# Substitutions in a nanobody against a bacterial abortive phage resistance protein

Target sequence: MHYQQGGSQTGKRGYLERKVAIRDLKFERFLIVCEGEKTEPNYFKSFPIPEECLDIYGMGDNTLGIVRKALLLKQEGNYDQVWCVFDRDSFPAQKFNRAIELAGKNNINIAYSNEGFEIWYLLHFNFYDTAIPRREYKRMLSQLLDHRYQKNSETIYEELKSRQPDAIRNAKKLLTQYPSLHPVRDNPSTTVHLLVEQLNRFIVH

Starting nanobody (VHH) sequence: QLQLVESGGGLVQAGGSMRLSCAASRNVHTWEMGWHRQAPGKQRELVAKILADGTLYADSVKGRFTISRDNTKNTVYLQMNSLKVEDTAVYYCAALNLARMETYWGQGTQVTVSS

Here is the predicted structure of the unmutated complex.
Amino acid sequence: MHYQQGGSQTGKRGYLERKVAIRDLKFERFLIVCEGEKTEPNYFKSFPIPEECLDIYGMGDNTLGIVRKALLLKQEGNYDQVWCVFDRDSFPAQKFNRAIELAGKNNINIAYSNEGFEIWYLLHFNFYDTAIPRREYKRMLSQLLDHRYQKNSETIYEELKSRQPDAIRNAKKLLTQYPSLHPVRDNPSTTVHLLVEQLNRFIVH
Amino acid sequence: QLQLVESGGGLVQAGGSMRLSCAASRNVHTWEMGWHRQAPGKQRELVAKILADGTLYADSVKGRFTISRDNTKNTVYLQMNSLKVEDTAVYYCAALNLARMETYWGQGTQVTVSS
């Protein structure tokens, strides 16, 4: 609610003006609960969407714990969309599948990545259809970015955004090539583009 | 709470053509749509699927079948040409909500190819 205070007509203190603007643009409130504490939250908070429309949590927890937290927060809040963002490399395949099932039963959307979230970054540069172990991500991204990739980067969204249409196309193409989707086994794959597409509906220019 | 309604099945002679349609009860533009079939005594198998501009076909139907979609009508089609007796099956429309990893199925339509 609070945050940066400019004058009476900025954000928090232009309540009536902000309320009208949100209504006119039909903004949605997003809850995004991420497995990673820094990587995913830093990326998603960089979207130019009004702060009051994005509640983002980085858990550092296992996949099922993320869905349970999202369910709790969903019940306590008033959200239009609830998303969980997690990686396949969560150890037990059974817990991964149970997390997907629990989310589906409770109208919680999933943005998963196999093996890890950085495959979404890699797809901004090239189409990749061969398994990539997550230990390779830092090296590959550092080469593609032409500087050292850091998981806690706060600038990665800005560095990649001009390539985002390519990433969306590549993610869809990749999913199409699997005859049956097996999130546990399909390396590489990601559905992060679905969340990105939803957020893009509400970016402020 | 998605409903899928298939139409267009029936009896056709070998070498003939048939077009199946599947109408979705809501917007499925971002979903993966597909056709599967189940012949008597066999397991259900993928025939074709479409996501955005990408398609995938079973080897047994490549060059003969074409999947397409009309997003203005929330409808997916399967054009089946050069039909063979082996194509006889119940054909099912499938819609995959990728954000939920949930698949919805139609009730199926019978395709019978006579020699």
């Amino acid at each position: 609610m609070h945050y940066q205070q400019g004058g009476s007509q900025t954000g928090k203190r232009g309540y009536l003006e902000r309320k009208v603007a949100i209504r006119d643009l039909k903004f949605e409130r997003f809850l995004i609960v991420c497995e990673g504490e820094k990587t995913e939250p830093n990326y998603f908070k960089s979207f130019p969407i009004p702060e009051e429309c994005l509640d983002i949590y980085g858990m550092g927890d296992n996949t099922l714990g993320i869905v349970r937290k999202a369910l709790l927060l969903k019940q306590e809040g008033n959200y239009d969309q609830v998303w969980c963002v997690f990686d396949r490399d969560s150890f037990p395949a059974q817990k991964f599948n149970r997390a997907i099932e629990l989310a589906g039963k409770n109208n919680i959307n999933i943005a998963y990545s196999n093996e890890g979230f950085e495959i979404w970054y890699l797809l901004h540069f090239n189409f990749y259809d061969t398994a990539i172990p997550r230990r390779e991500y830092k090296r590959m991204l550092s080469q593609l970015l032409d500087h050292r990739y850091q998981k806690n980067s706060e600038t990665i969204y800005e560095e990649l955004k001009s390539r985002q249409p390519d990433a969306i196309r590549n993610a869809k193409k990749l999913l199409t090539q699997y005859p049956s989707l097996h999130p546990v086994r399909d390396n590489p794959s990601t559905t992060v583009h679905l969340l990105v597409e939803q957020l893009n509906r509400f970016i402020v220019h | 709470q998605l409903q899928l309604v298939e139409s267009g099945g029936g009896l056709v002679q070998a070498g003939g053509s048939m077009r199946l349609s599947c109408a979705a009860s809501r917007n499925v533009h971002t979903w993966e749509m597909g056709w599967h079939r189940q012949a008597p005594g066999k397991q259900r198998e993928l025939v074709a699927k479409i996501l955005a501009d990408g398609t995938l076909y079973a080897d047994s139907v490549k060059g003969r079948f074409t999947i397409s979609r009309d997003n203005t009508k929330n409808t997916v089609y399967l054009q089946m040409n050069s039909l063979k007796v082996e194509d006889t099956a119940v054909y099912y429309c499938a819609a995959l909500n990728l954000a939920r990893m949930e698949t919805y199925w139609g009730q199926g339509t019978q395709v019978t190819v006579s020699s």

The site on the abortive phage resistance protein combined strand residues (Trp83, Asn109, Ile110, Tyr112), a helical stretch from Arg169 to Gln177, and the following loop through Pro179, Leu181 and Pro183. The starting nanobody set CDR3 against the strands and loop, and CDR2 against the helix and Pro179. Residues are numbered sequentially along each chain, not by an antibody scheme.

All structures and binding effects were computed, not measured.

## Step 1: L98F

The substitution evaluated was L98F, and the resulting nanobody was predicted to bind about as tightly as the running best, here the starting design. In CDR3, Leu98 had rested on target Leu175, while the phenyl ring also reached Leu181 and Thr191. The wider contact brought no clear benefit, so leucine stayed.

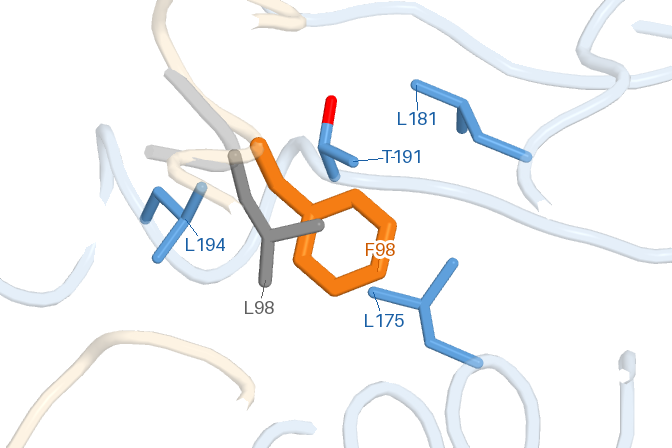
L98F, with the old side chain in gray, the new one in orange, and target Leu175, Leu181, Thr191 and Leu194 in blue. Only one of the repeated predictions is pictured each time, with dashes for its possible hydrogen bonds; the text follows the consensus of the predictions, so the two can differ.

## Step 2: A99I

The takeaway for A99I was that predicted binding deteriorated sharply. Ala99 of CDR3 had lain against target Trp83 and Asn109, its backbone hydrogen-bonded to that of target Ile110. The isoleucine variant could not be placed reliably and was dropped. A bulky, branched side chain probably fitted poorly where the backbones came so close.

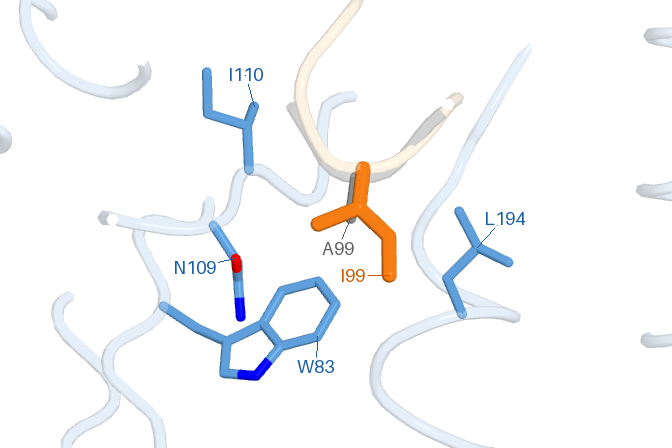
A99I beside target Trp83, Asn109, Ile110 and Leu194.

## Step 3: R100E

For predicted binding to the target, R100E was very harmful. The CDR3 arginine had lain along target Asn107 and Asn109 and hydrogen-bonded to both. Glutamate gave no dependable model of the complex, plausibly because it is shorter, opposite in charge and unable to donate side-chain hydrogen bonds. Arginine was retained.

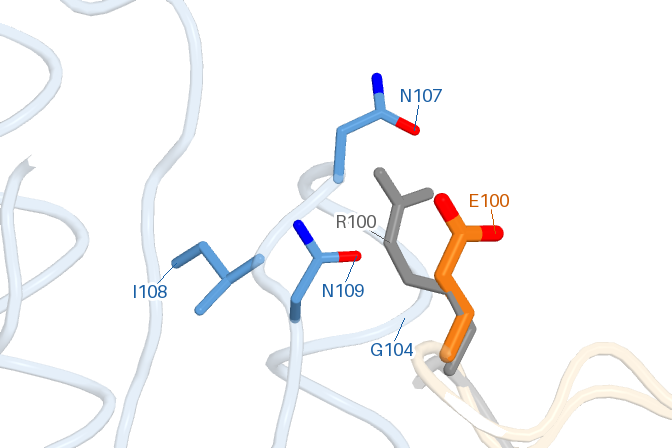
R100E with target Gly104, Asn107, Ile108 and Asn109.

## Step 4: E102Q

The thing to know about E102Q is that it left the modelled interaction about as strong as before. Glutamate and glutamine at this CDR3 position both only grazed target Gly104, suggesting that the negative charge mattered little there. The substitution was not kept.

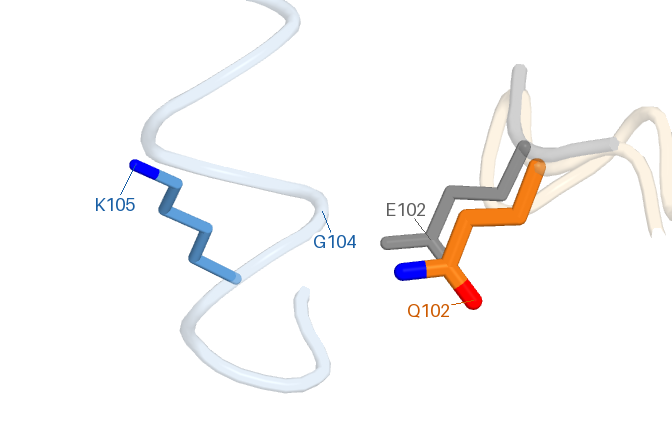
E102Q near target Gly104 and Lys105.

## Step 5: K49R/L51H/R100T/E102L

Judged against the running best, K49R/L51H/R100T/E102L conferred greatly diminished predicted binding. In CDR2, Lys49 had hydrogen-bonded to the backbone of target Thr176 and Tyr178, and Leu51 had leaned on target Lys172 and Leu175. Both were replaced, along with the hydrogen-bonding Arg100 and peripheral Glu102 of CDR3. No trustworthy binding geometry emerged, and the set was discarded without revealing which change was responsible.

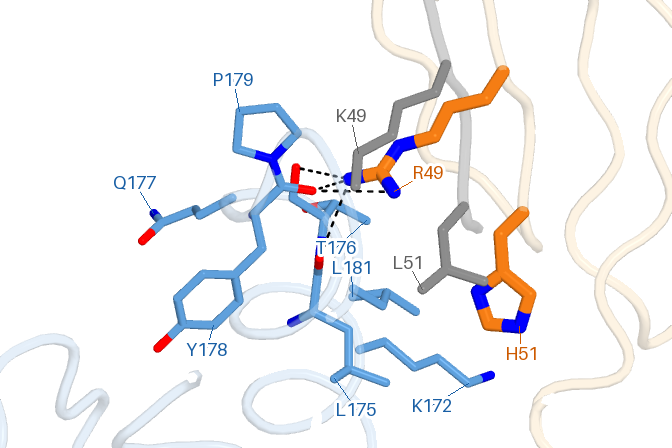
K49R and L51H with target residues including Lys172, Leu175, Thr176, Tyr178 and Pro179.

## Step 6: L51V/L96I

L51V/L96I was likely an improvement, according to the prediction. Shortening binder residue 51 to valine moved its contact from target Lys172 and Leu175 to Thr176. In CDR3, Ile96 met target Leu181 just as leucine had, while binder Lys49 lost its contact with target Pro179.

These shifts did not obviously explain the gain, and neither substitution could be credited alone. The pair was carried forward in the new running best.

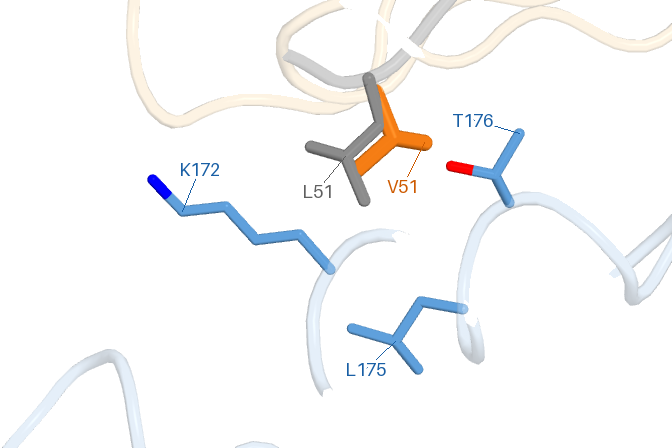
L51V beside target Lys172, Leu175 and Thr176.

## Step 7: G54N

With G54N under evaluation, the result was a tighter predicted binder than the running best. Gly54 in CDR2 had scarcely reached target Thr176, whereas asparagine settled against both Lys173 and Thr176. Elsewhere, binder Leu98 eased away from target Leu181.

A small polar side chain plausibly suited this polar face of the helix, covering surface that glycine had left open. Because the substitution came alone, the gain could be assigned to it, and it was kept.

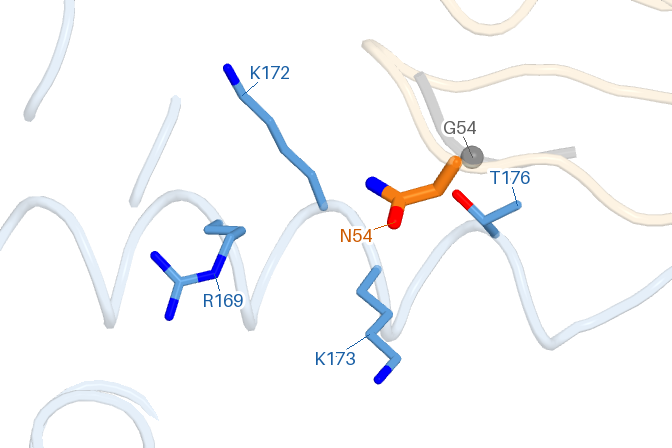
G54N with target Arg169, Lys172, Lys173 and Thr176.

## Step 8: D53E/L98F

For D53E/L98F, the takeaway was that computed binding held steady. Neither acid at CDR2 position 53 made a lasting contact. Binder Leu98 had only brushed target Ile110, Leu175, Leu181, Thr191 and Leu194, and phenylalanine sat more firmly on Leu175 and Leu181. As in step 1, the ring was accommodated without evident advantage, and the pair was not adopted.

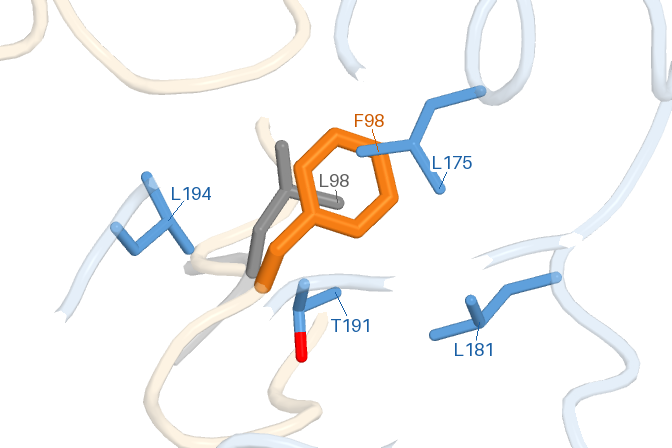
L98F among target Leu175, Leu181, Thr191 and Leu194.

## Step 9: A99V

For modelled binding, A99V was harmful. Valine preserved the contacts with target Trp83 and Asn109 and the backbone hydrogen bond to Ile110, and it also reached Leu194. Binder Leu98 regained target Leu181 as well.

The added contacts did not account for the loss. Together with step 2, the result suggested a tight space, strained by valine and more so by the larger isoleucine. Alanine stayed.

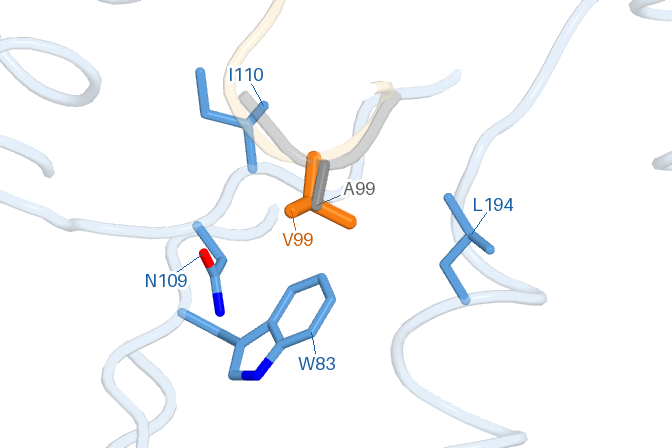
A99V with target Trp83, Asn109, Ile110 and Leu194.

## Step 10: K49V/V51T/N54Q/L98V

The main point about K49V/V51T/N54Q/L98V is that it greatly weakened the predicted interaction. In the running best, binder Lys49 hydrogen-bonded to the backbone of target Leu175 and Tyr178, which a valine side chain cannot do. The other substitutions made binder position 51 more polar, lengthened position 54 against the target helix and shortened the loosely engaged position 98.

The variant had no reliable bound arrangement and was dropped. Losing the lysine was a plausible cause, but it was not isolated.

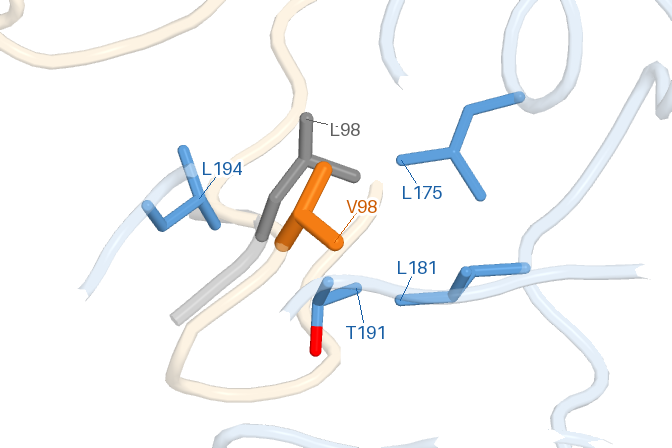
L98V near target Leu175, Leu181, Thr191 and Leu194.

## Step 11: T30W

Compared with the running best, T30W conferred diminished predicted binding. Thr30 in CDR1 had just skimmed target Leu194, and tryptophan lay against Glu197 instead. A large aromatic ring may have been a poor partner for a carboxylate that favors water. The substitution was rejected.

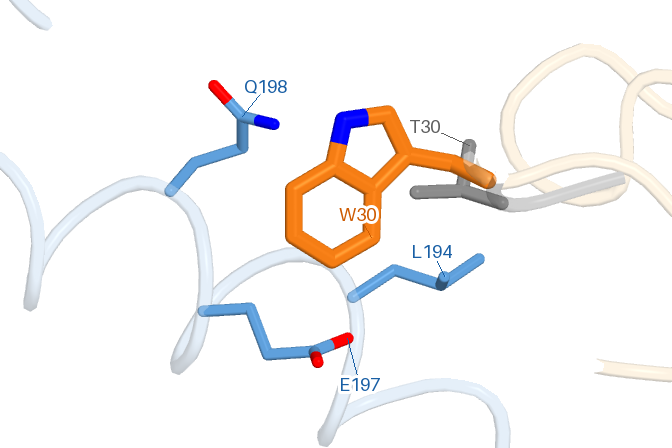
T30W beside target Leu194, Glu197 and Gln198.

## Step 12: V51L/A99V

V51L/A99V was likely a setback for computed binding. The restored binder Leu51 kept contact with target Lys172 and exchanged Thr176 for Leu175. Binder Val99 behaved as in step 9, holding alanine's contacts and adding target Leu194. Since A99V alone had already hurt this same running best, it was the probable cause. Neither change was carried forward.

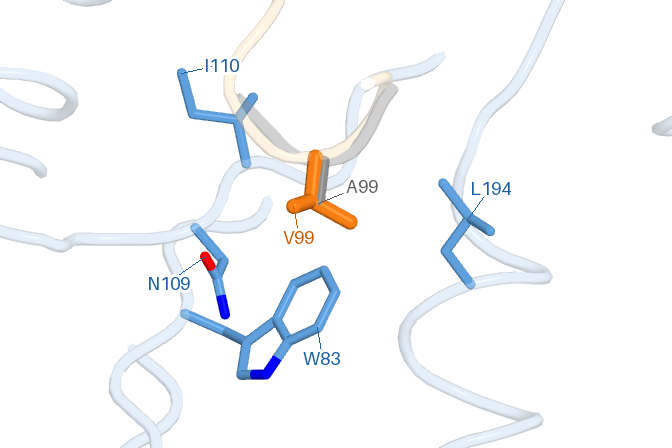
A99V alongside target Trp83, Asn109, Ile110 and Leu194.

## Step 13: T30S/V51L/D53E/M101I

The combination evaluated was T30S/V51L/D53E/M101I, and the resulting nanobody was predicted to bind more tightly than the running best. In CDR3, Met101 had occupied a hydrophobic patch formed by target Ile100, Tyr112, Leu181 and Pro183. Isoleucine traded Leu181 for Ile110 and kept the rest.

Binder Leu51 returned to target Lys172 and Leu175, binder Glu53 came just within reach of target Arg169, and binder Ser30 remained at the fringe of target Leu194. Elsewhere, binder Lys49 recovered target Pro179 but lost its hydrogen bond to the Leu175 backbone, and binder Leu98 closed on target Leu181.

The more rigid isoleucine may have suited the patch, but the gain belonged to the whole set, which became the running best.

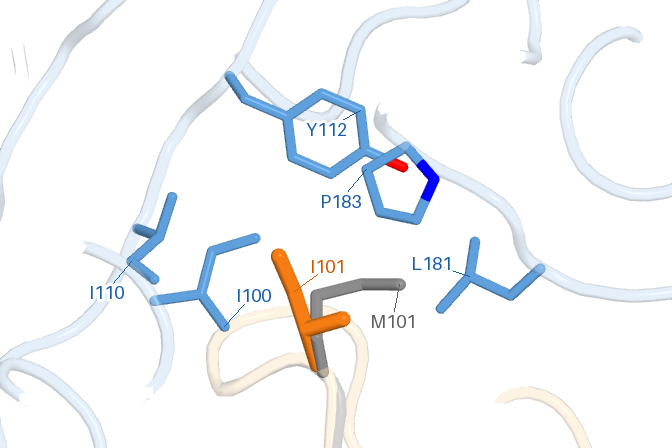
M101I among target Ile100, Ile110, Tyr112, Leu181 and Pro183.

## Step 14: E32R/L56F/L98K/A99Y

The takeaway for E32R/L56F/L98K/A99Y was that expected binding deteriorated severely. The set reversed a CDR1 charge near target Leu175 and Thr176, enlarged the CDR2 residue on target Pro179, and replaced the leucine on target Leu181 with a charged lysine. It also put tyrosine at binder position 99, where even valine had been unfavorable. Crowding there was a reasonable suspicion, but no credible complex was available to confirm it. The set was discarded.

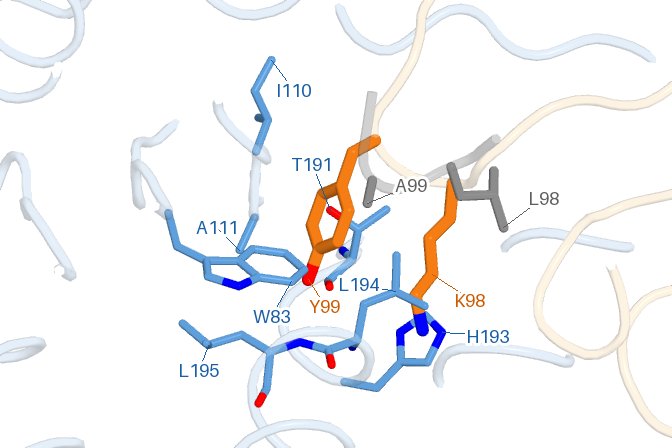
A99Y and L98K, with the variant laid onto the earlier design's pose, near target residues including Trp83, Ile110, Thr191 and Leu194.

## Step 15: S30D/A52D/I96L/E102K

For predicted binding, S30D/A52D/I96L/E102K was inconsequential. Asp52 in CDR2 formed a salt bridge with target Lys172, which alanine had hardly met. Binder Asp30 lightly touched target Gln198, binder Leu96 stayed on target Leu181, and binder Lys102 found no stable partner. Contact with target Leu175 passed from binder Leu51 to Leu98.

The salt bridge may have only repaid the cost of taking its charges from water, or the other changes may have offset it. The running best was unchanged.

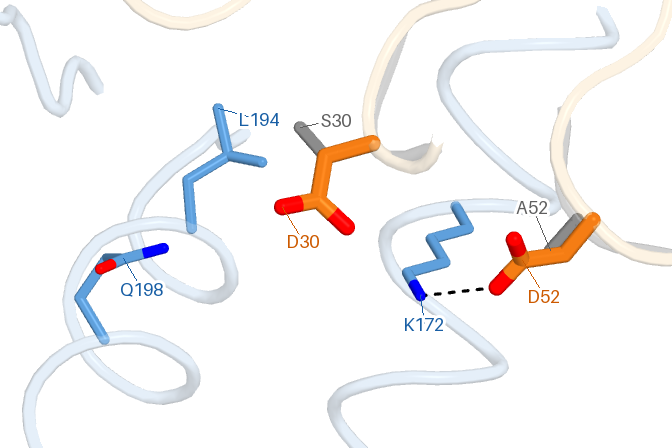
A52D and S30D with target Lys172, Leu194 and Gln198.

## Step 16: S30T/N97D/L98Y/E102K

The thing to know about S30T/N97D/L98Y/E102K is that it left the computed binding strength essentially alone. Binder Tyr98 extended beyond target Leu181 to Leu175 and Thr191, while binder Thr30, Asp97 and Lys102 made no persistent contacts. Binder Ile101 gained target Leu181, and binder Lys49 lost target Pro179. An aromatic residue at position 98 again added contact without a net gain, and the set was not kept.

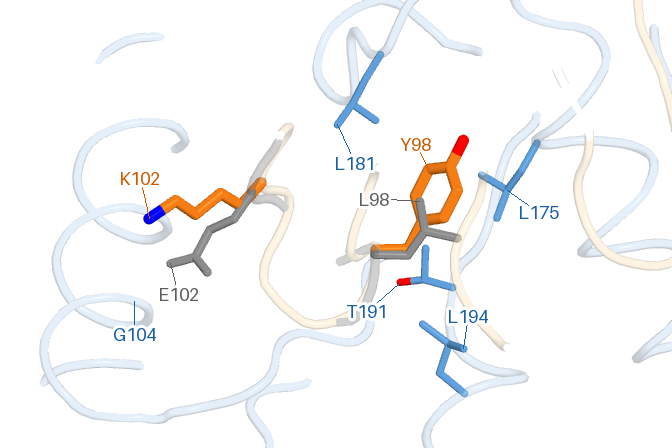
L98Y and E102K with target Gly104, Leu175, Leu181, Thr191 and Leu194.

## Step 17: K49S/E53Y/R100K/I101L

Judged against the running best, K49S/E53Y/R100K/I101L conferred far weaker predicted binding. Serine was probably too short to reach the backbone of target Thr176 and Tyr178. Lysine kept the charge of binder Arg100 but lacked its broad guanidinium group for bonding to target Asn107 and Asn109. The set also added a ring near target Arg169 and reshaped binder residue 101 in the hydrophobic patch. The variant could not be positioned convincingly and was dropped, with the individual effects unresolved.

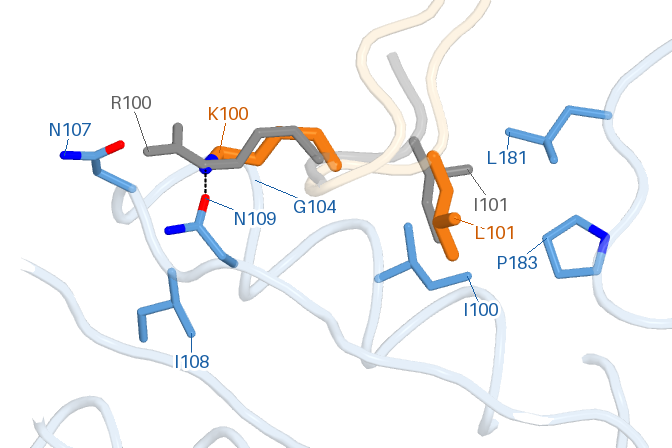
I101L and R100K with target residues including Ile100, Asn107, Asn109, Leu181 and Pro183.

## Step 18: I96L

I96L was likely a wash for predicted binding. Both isomers rested on target Leu181, so branching at binder position 96 appeared unimportant in this background. Isoleucine was retained.

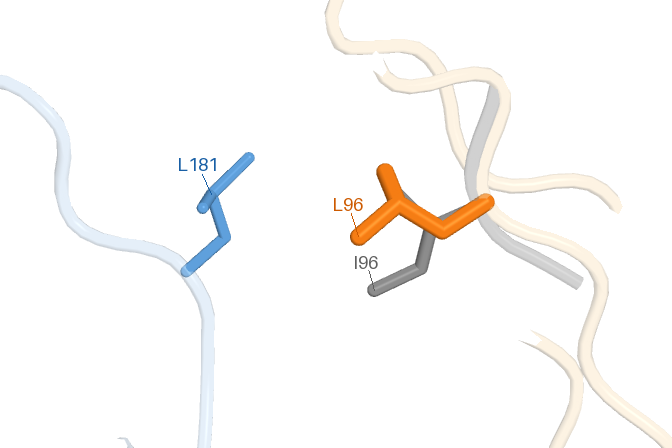
I96L beside target Leu181.

## The overall best design

The best design came from step 13 and differed from the start by T30S/D53E/G54N/L96I/M101I. Its predicted binding was far better than that of the starting nanobody, and its interface was modelled with confidence.

Final sequence: QLQLVESGGGLVQAGGSMRLSCAASRNVHSWEMGWHRQAPGKQRELVAKILAENTLYADSVKGRFTISRDNTKNTVYLQMNSLKVEDTAVYYCAAINLARIETYWGQGTQVTVSS

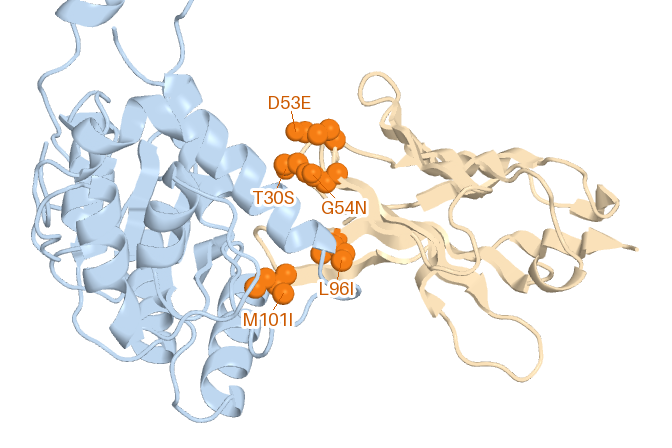
The whole final complex, with the target in pale blue, the nanobody in pale orange and the side chains that differ from the start as orange spheres.

## What this target wants from a binder

In CDR3, the predictions favored a small Ala99 beside target Trp83, backbone-bonded to target Ile110, and Arg100 as a hydrogen-bond donor to target Asn107 and Asn109. Aliphatic residues completed this surface: leucine or isoleucine at binder position 96 and leucine at 98 on target Leu181, and isoleucine at 101 against target Ile100, Ile110, Tyr112 and Pro183, though that choice was supported only in combination.

In CDR2, they favored Asn54 over glycine against target Lys173 and Thr176. The best design also used Lys49 to bond to the target backbone, Leu51 against the helix, and Leu56 with framework Leu46 to cover target Pro179.

The predictions argued against enlarging binder Ala99 or placing tryptophan at position 30. Every variant lacking Arg100 or Lys49 fared far worse, although Lys49 was never changed alone. Aromatic rings at position 98 and a salt bridge from position 52 were tolerated, but the variants carrying those extra contacts were not predicted to bind more tightly.